Designing an antibody Fv against peptidyl-prolyl cis-trans isomerase C

The starting design was an antibody Fv, with a heavy chain (HC) and a light chain (LC), set against peptidyl-prolyl cis-trans isomerase C. All structures and binding outcomes here were computed, not measured.

Target: MSQISAQHILVDHEYEITDLLKKIEEGKTFEELARDYSNCPSGKDGGSLGSFGKGMMVKPFEQAAFALKVGEVSGAVRTQFGYHLIKRTA

Starting design: VH: EVQLVQSGAEVKKPGSSVKVSCKASGGTFNSPISSWVRQAPGQGLEWMGGIDRLFLSKNYAQKFQGRVTITADESTSTAYMELSSLRSEDTAVYYCARLYRGRRGVIIWGQGTLVTVSS VL: NFMLTQPHSVSESPGKTVTISCTRSSGSIGSDYIYWYQQRPGSAPTTVIYRDNKRPSGVPDRFSGSIDSSSNSASLTISGLKTEDEADYYCQSDDRSTHTWVFGGGTKLTVL

In silico complex, binder last:
């Protein structure tokens, strides 16, 4: 019955995830990039999705998010909605 | 160019149900968020409910709770809204609206479906 | 739980500028994105502003959106008014905390 907390950025193309990862390396925060680039309304709140358990999200997203350590940022995660960059926050 | 195409107009008797479809066509389109909105003659837009397909969740406006069911078929990019126990005040144009990922999260609208409830 | 209040009607002459307000009753206007829709008679709504201040492709740059925290309101501004701008305009908030949508009551724009 474990829950995690995460942020995400949803974009159309895989190369946009590569670009976001470069910007993070250059010192941009995940939160600014979510506000600037995410296709989801959660972008206004830094990409925050709150807490969720297994069964609450689409499977590819769930699998990637639960595999992250707290503080870790994913690579490109494909769902039927596009490509996600995920950061686990708790 | 993605378009939302809704099923045709319907005439219904009080007490019956209606099911309106909304299909994305004209390209690859998958939206995590879709909503249903209605507009009675001469009135404004009224939100009925929606689906968040990323969160696997559904939410309905309190006014319609218990009478509305919203579903989605991911394989056909089609959403459905079913309204039961129809009354004359349910006469309206019913719209679907979806978040379009390819325009940084813009909302796009279907053409509308007129549902007339009369005896 | 909140309401969005718009003026019932506004009017202005061709070539001039009009501003339509959208005032939030409780909580901050800045908490959630604001969208603006244009609806001509007999037609479906179309988006003219999304995510507070962005224009979809094909919407003229004379349409703009803004947020004013001091009056707790959003505004749609249309400059260089044309007769084709005559329509009903709705604001809408995407309330992310409850996963609901709230619409303003709509504003009829007349171009005289």
């Amino acid at each position: 019955m474990s829950q995690i907390s995460a942020q995400h950025i949803l974009v159309d193309h895989e190369y946009e995830i590569t670009d976001l990862l470069k910007k993070i390396e250059e010192g941009k925060t995940f939160e600014e990039l979510a506000r600037d680039y995410s296709n989801c309304p959660s972008g206004k709140d830094g990409g925050s999705l709150g807490s969720f358990g297994k069964g609450m999200m689409v499977k590819p997203f769930e699998q990637a998010a639960f595999a992250l350590k707290v503080g870790e940022v994913s690579g490109a995660v494909r769902t039927q909605f596009g490509y996600h960059l995920i950061k686990r926050t708790a | 160019e993605v378009q939302l195409v809704q099923s045709g107009a319907e005439v219904k008797k009080p007490g019956s149900s209606v099911k309106v479809s909304c299909k994305a066509s004209g390209g690859t389109f998958n939206s995590p968020i879709s909503s249903w909105v209605r507009q009675a003659p001469g009135q404004g837009l009224e939100w009925m409910g929606g689906i968040d397909r990323l969160f696997l969740s559904k939410n309905y406006a309190q006014k319609f709770q218990g009478r509305v069911t919203i579903t989605a078929d991911e394989s056909t990019s089609t959403a459905y809204m079913e309204l039961s126990s129809l009354r004359s005040e349910d006469t309206a144009v019913y719209y679907c609206a979806r978040l379009y990922r390819g325009r940084r999260g813009v909302i796009i609208w279907g053409q509308g479906t007129l549902v007339t409830v009369s005896s | 739980n909140f309401m969005l209040t718009q003026p019932h009607s506004v009017s202005e002459s061709p070539g001039k500028t009009v501003t339509i307000s959208c005032t939030r009753s409780s909580g901050s206007i800045g908490s959630d994105y604001i969208y603006w829709y244009q609806q001509r008679p007999g037609s479906a709504p179309t988006t003219v502003i999304y995510r507070d201040n962005k224009r979809p492709s094909g919407v003229p740059d004379r349409f703009s959106g803004s947020i004013d925290s001091s009056s707790n309101s959003a505004s749609l501004t249309i400059s260089g008014l044309k007769t084709e701008d005559e329509a009903d305009y709705y604001c809408q908030s995407d309330d992310r905390s409850t996963h609901t949508w709230v619409f303003g009551g709509g504003t009829k724009l007349t171009v005289l």

Numbering runs sequentially along each chain, and residues without an HC or LC label belong to the target.

CDR-H2 laid HC L54, HC F55 and HC L56 across a largely hydrophobic target surface of L49, M56, M57, V58, F61, F81 and H84, while CDR-H1 also leaned on F81. Side chains from both antibody chains surrounded target P41, and LC D52 formed a salt bridge with K44. In CDR-H3, HC R101 and HC R104 paired with target D12 and E16, respectively. A script chose the substitutions, always building on the best design so far.

1. With HC L54N + HC F55M + HC R104Y + LC I29S, predicted binding suffered badly. The variant could not be placed reliably, so its new contacts are unknown. HC L54 had nestled against target M57, F61, F81 and H84, where a polar asparagine is plausibly a poor fit, though any of the substitutions could have contributed.

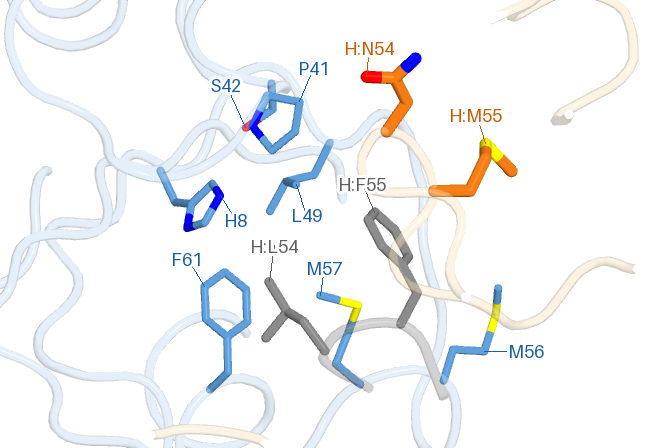
HC L54N + HC F55M overlaid on the earlier pose, with old side chains gray, new ones orange and target residues, including L49, M57 and F61, blue. Dashes in these pictures mark polar contacts in a single prediction; some don't hold up in repeat predictions, and the text doesn't count them.

2. The computed effect of HC R53Q + HC R104N + LC R51Q was negative. HC Q53 stayed against target F81 but lost the hydrogen bond to Q80. HC N104 gave up E16 and Y37, and LC Q51 no longer bonded to the S38 backbone. Shorter, neutral side chains apparently could not replace the arginines' polar contacts.

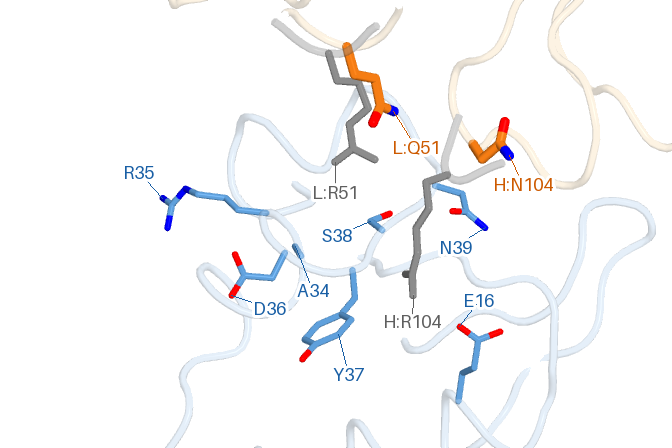
HC R104N + LC R51Q beside target E16, Y37, S38 and N39.

3. After HC L54I + HC L56N + HC R101S + HC R104T, the complex was expected to form less readily. HC I54 kept F81 and the backbone bond to V58 but lost M57, F61 and H84, while HC N56 retained packing only with M56. Both CDR-H3 salt bridges also went, so the cost could have come from either loop.

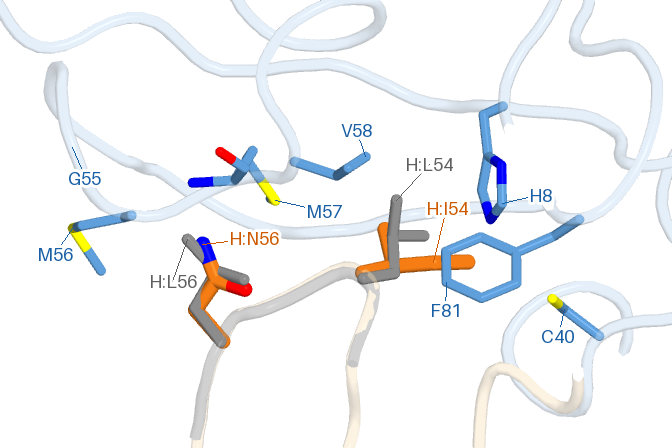
HC L54I + HC L56N with target M56, M57, V58 and F81.

4. The binder with HC N30H + HC P32K + HC R104N fell far short of the best design so far in the prediction. No dependable binding arrangement emerged. Both CDR-H1 positions had rested on target F81, whose ring may be an awkward neighbor for a new charge, but the lysine was not tested alone.

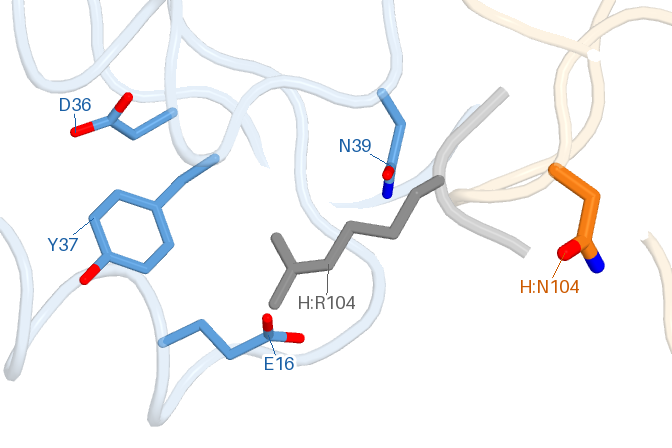
HC R104N near target E16, D36, Y37 and N39.

5. With HC N30H + HC L99T + HC R104F + LC D32Y, modelled binding suffered severely. The original residues had touched target F81, P41, E16, Y37 and K44, so much of the interface was altered at once. The variant's position was too uncertain to show which change mattered.

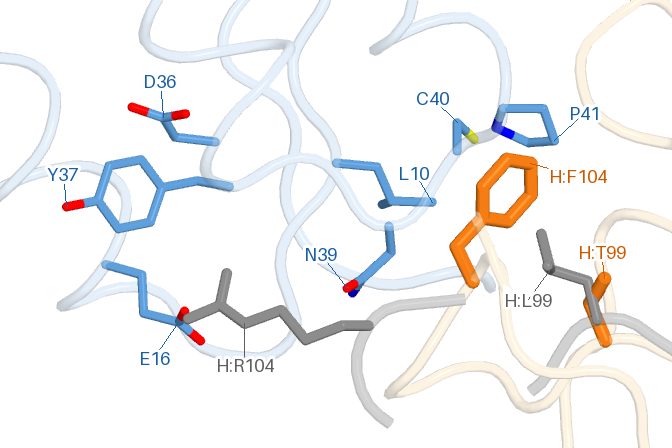
HC R104F + HC L99T overlaid on the earlier pose, near target E16, Y37 and P41.

6. The predicted effect of HC P32F was neutral. Proline had packed only against target F81, whereas phenylalanine also reached L10, C40 and P41. Meanwhile HC I33 and LC D94 lost their packing with P41, suggesting that the ring traded one set of contacts for another. It was not carried forward.

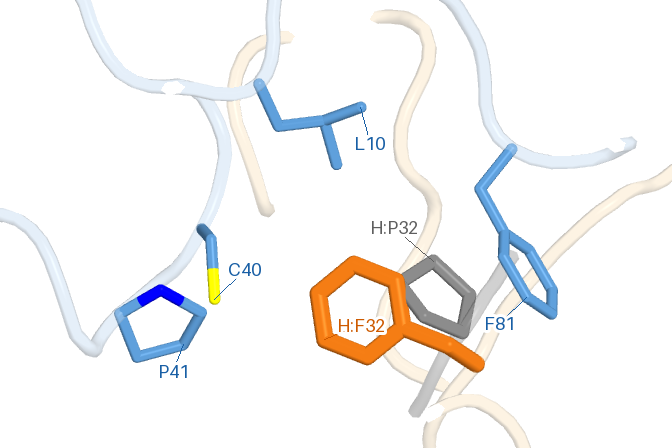
HC P32F among target L10, C40, P41 and F81.

7. After HC G102R, the complex was expected to form about as readily as before. This CDR-H3 glycine had only grazed target D12. Arginine packed against it but formed no salt bridge, despite the opposite charges. The starting design stayed in place.

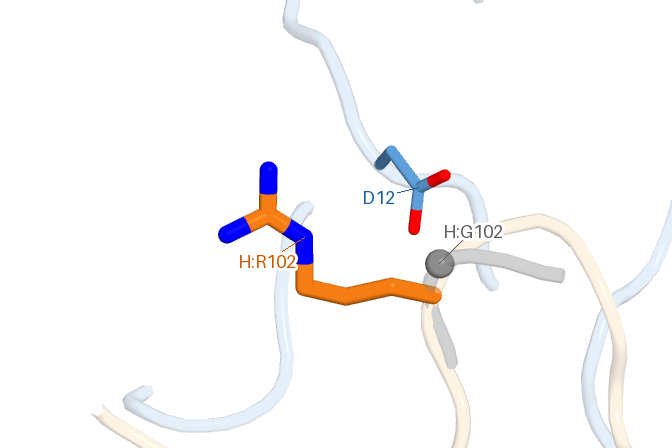
HC G102R next to target D12.

8. The binder with HC R53N + HC F55R + HC R104Y + LC D94R was predicted to underperform the best design so far. The new arginines preserved local packing, HC R55 with L49 and M57 and LC R94 with P41. However, links to target Q80, E16 and Y37 disappeared, as did CDR-L1's backbone bonds to K44. These scattered losses may have added up.

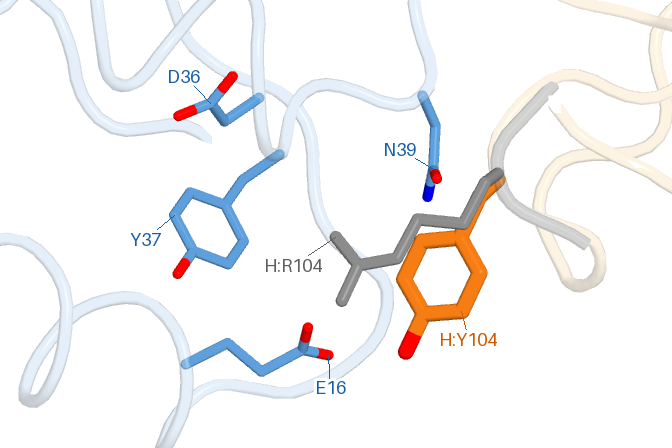
HC R104Y beside target E16, D36, Y37 and N39.

9. With HC I33V + HC F55Y + HC L56H + HC R104G, computed binding dropped sharply. There was no trustworthy pose to inspect. More polar side chains facing target L49, M56, M57 and V58 are one possible cause, and removing the arginine that paired with E16 is another.

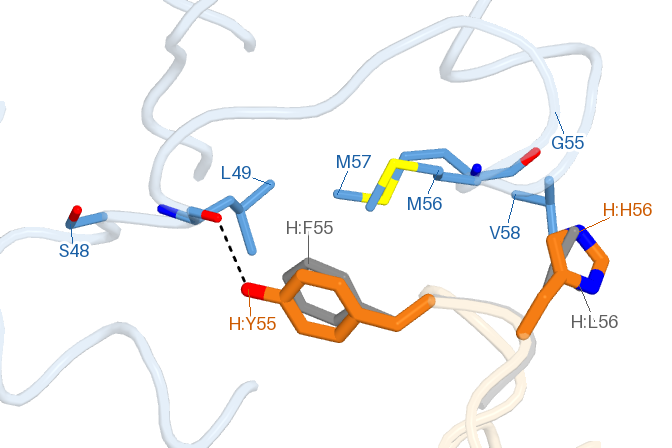
HC L56H + HC F55Y with target L49, M56, M57 and V58.

10. The modelled effect of HC P32N + HC F55N + HC L56N + LC R96Y was strongly negative. The antibody's placement was left unresolved. Asparagines replaced nonpolar residues that had covered target F81, L49 and M56 through V58, probably weakening hydrophobic packing, although the change beside P41 and S42 may also have hurt.

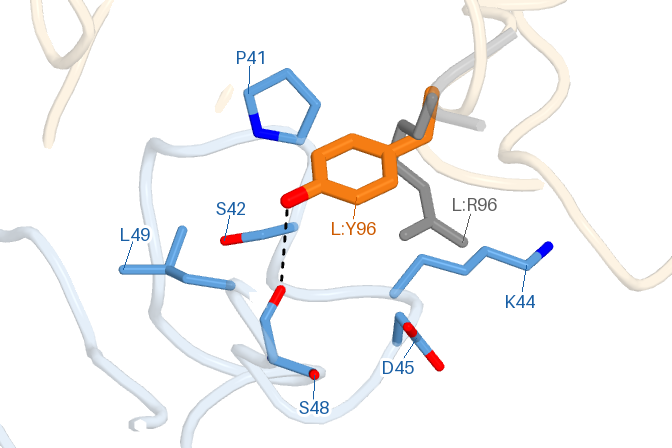
LC R96Y near target P41, S42, K44 and D45.

11. After HC R101T, the complex was expected to form more readily. Threonine kept the packing and backbone hydrogen bond with target N39 but gave up the D12 salt bridge and the contacts with F81. Those losses do not explain the gain, though a compact side chain may have suited the loop better. This became the best design so far.

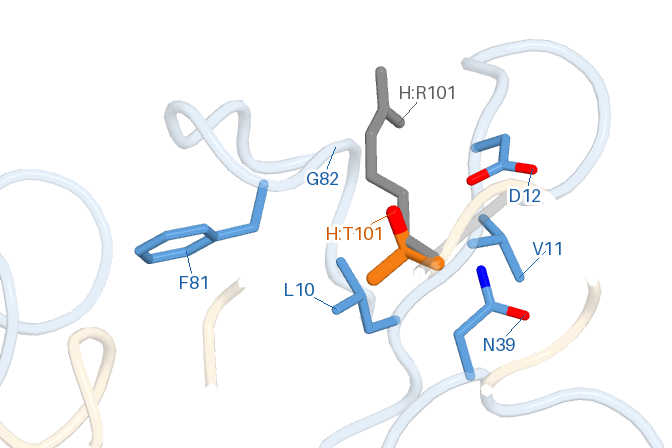
HC R101T among target L10, D12, N39 and F81.

12. The binder with HC L54W + HC F55Y + LC I29Q + LC D94Y was predicted to trail the best design so far by a wide margin. HC W54 reached target H8 and L10 but lost M57, F61 and the backbone bond to V58. HC Y55 added a hydrogen bond to the L49 backbone. Tryptophan's bulk may have unseated CDR-H2, although its effect was not isolated.

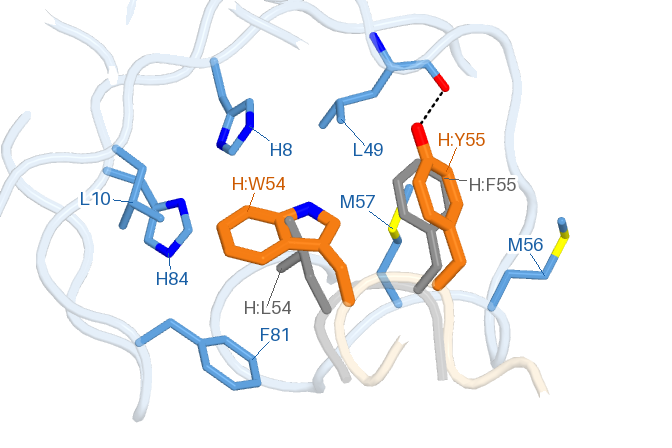
HC L54W + HC F55Y with target H8, L10, L49, M57 and F81.

13. With HC R53Q + HC G102Y + LC Y33D, predicted binding suffered greatly. LC D33 gained a salt bridge to target K44 but lost the tyrosine's packing on P41. HC Y102 settled against N39, C40 and P41, while HC T101 lost its backbone bond to N39. The new contacts may have come at the expense of a better arrangement.

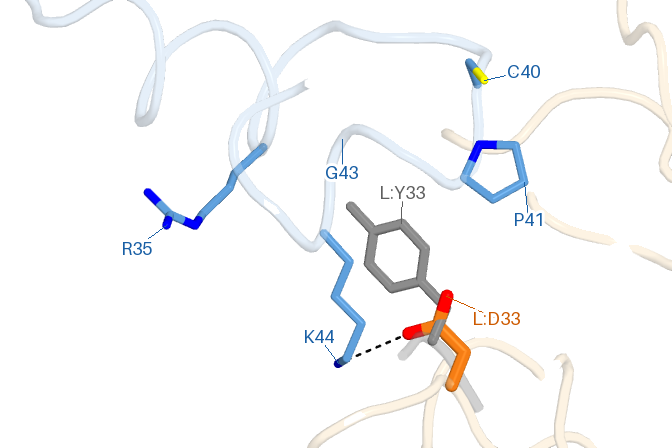
LC Y33D beside target P41, G43 and K44.

14. The computed effect of HC P32T + HC L54N + HC L56I + LC Y33K was heavily negative. No convincing pose was found. Asparagine again replaced the leucine on the hydrophobic surface, and lysine brought a positive charge to a position beside target K44. Either could have been unfavorable.

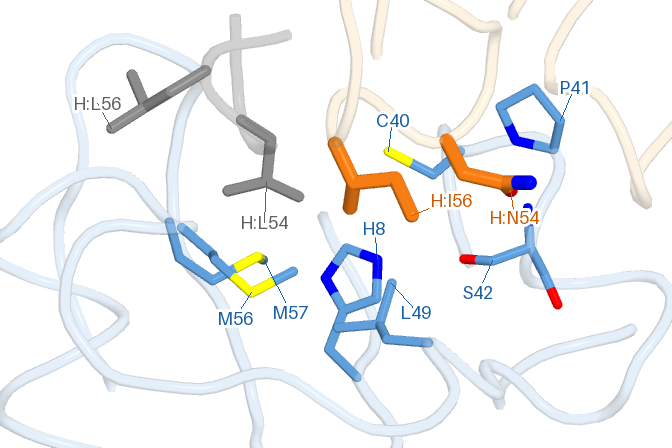
HC L54N + HC L56I overlaid on the earlier pose, near target L49, M56 and M57.

15. After HC P32F + HC L99Y + LC D94G, the complex was expected to form more readily. HC F32 covered target C40, P41 and F81, and HC Y99 kept the P41 packing while adding a hydrogen bond to the N39 backbone. LC G94 let go of P41. Since HC P32F alone had been neutral earlier, the gain probably involved its companions or the changed background. All three were carried forward.

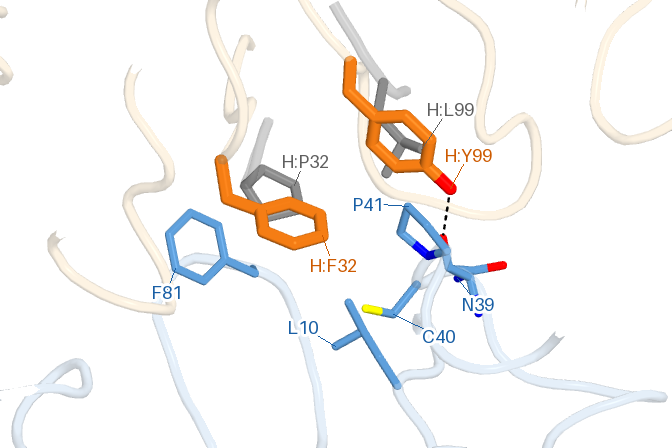
HC P32F + HC L99Y around target N39, C40, P41 and F81.

16. The binder with HC N30R + HC S31E + HC R53K + HC K58T was predicted to outbind the best design so far. Where asparagine had only brushed the target, HC R30 formed a salt bridge and hydrogen bond with D12 and lay against F81 and G82, despite the like charge of R78 nearby. HC E31 remained peripheral, HC K53 stayed on F81, and HC T58 made no lasting contact. Arginine is the likeliest contributor, but the four were tested and kept together.

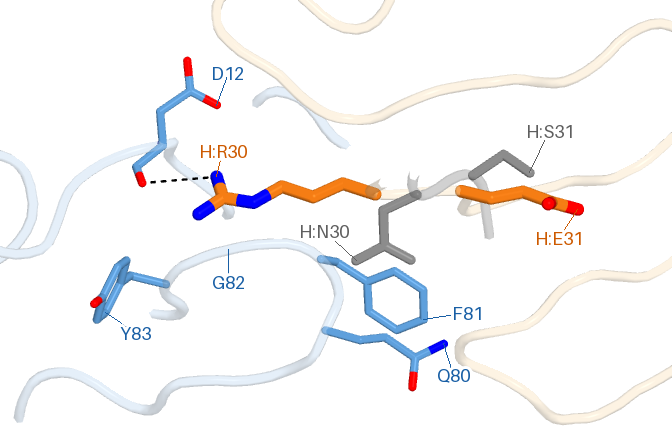
HC N30R + HC S31E near target D12, Q80, F81 and G82.

17. With HC E31R + HC F55L + LC G30K, modelled binding fell steeply. HC L55 held target M57 but no longer reached L49, which HC L54 also lost. LC K30 kept the backbone bond to K44. Thinner hydrophobic coverage is a plausible cause, though the added positive charge cannot be excluded.

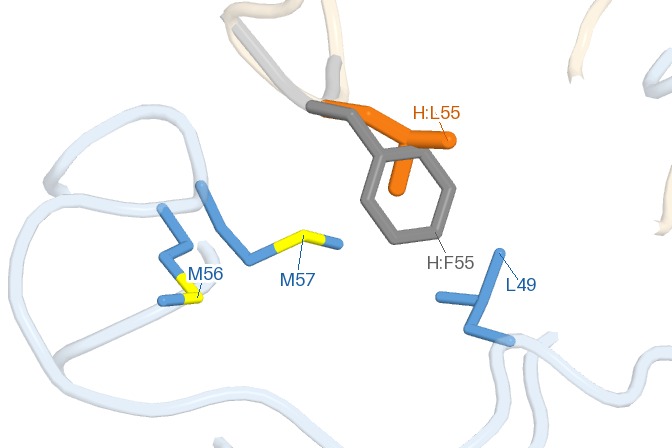
HC F55L beside target L49, M56 and M57.

18. The predicted effect of HC Y99N was strongly negative. Tyrosine had rested on target P41 and bonded to the N39 backbone, and this substitution alone left the complex without a reliable pose. Leucine had been tolerated here earlier without that bond, so asparagine probably lacked the necessary nonpolar bulk.

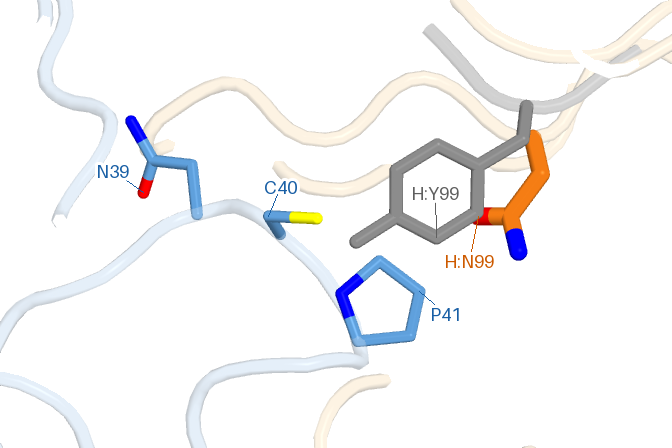
HC Y99N with target N39, C40 and P41.

The overall best was variant 16, carrying HC N30R + HC S31E + HC P32F + HC R53K + HC K58T + HC L99Y + HC R101T + LC D94G. It was predicted to bind far better than the starting design, with a confidently modelled interface.

Final design: VH: EVQLVQSGAEVKKPGSSVKVSCKASGGTFREFISSWVRQAPGQGLEWMGGIDKLFLSTNYAQKFQGRVTITADESTSTAYMELSSLRSEDTAVYYCARYYTGRRGVIIWGQGTLVTVSS VL: NFMLTQPHSVSESPGKTVTISCTRSSGSIGSDYIYWYQQRPGSAPTTVIYRDNKRPSGVPDRFSGSIDSSSNSASLTISGLKTEDEADYYCQSGDRSTHTWVFGGGTKLTVL

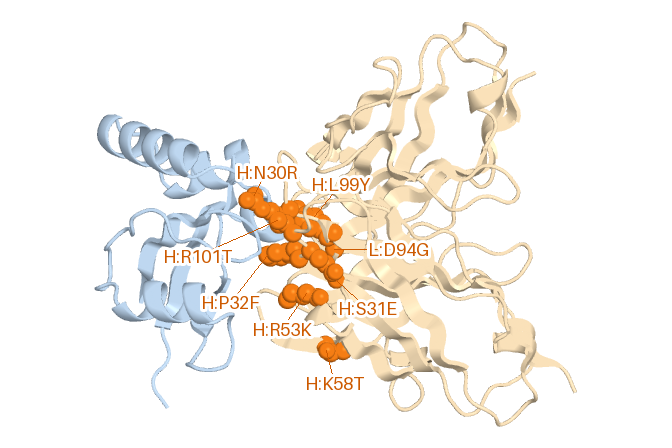
The whole final complex, with the target pale blue, the binder pale orange and side chains that differ from the start as orange spheres.

The predictions favor a binder that covers the target's hydrophobic surface with well-fitted nonpolar side chains. HC L54, HC F55 and HC L56 did that job, supported by a backbone hydrogen bond from HC L54 to V58. Every variant that altered them fared worse, even with conservative replacements, though always alongside other substitutions.

Around target P41, they favor large nonpolar or aromatic residues. The clearest evidence is for HC Y99, which packed there while bonding to N39. HC F32 and LC Y33 completed the cluster, with less certain individual value. Nearby, at HC 101, threonine was preferred to arginine even at the cost of a salt bridge.

Charged partners surrounded this packing in the best design: HC R30 for target D12, LC D52 for K44 and LC R96 for D45. Variants replacing HC R104 all lost ground, but it was never changed alone and made no steady contact in the final complex, so its role remains open. The predictions argue against small polar residues at HC 99, against adding polarity or changing shape at HC 54 to 56, and against assuming that an extra contact or salt bridge means tighter binding.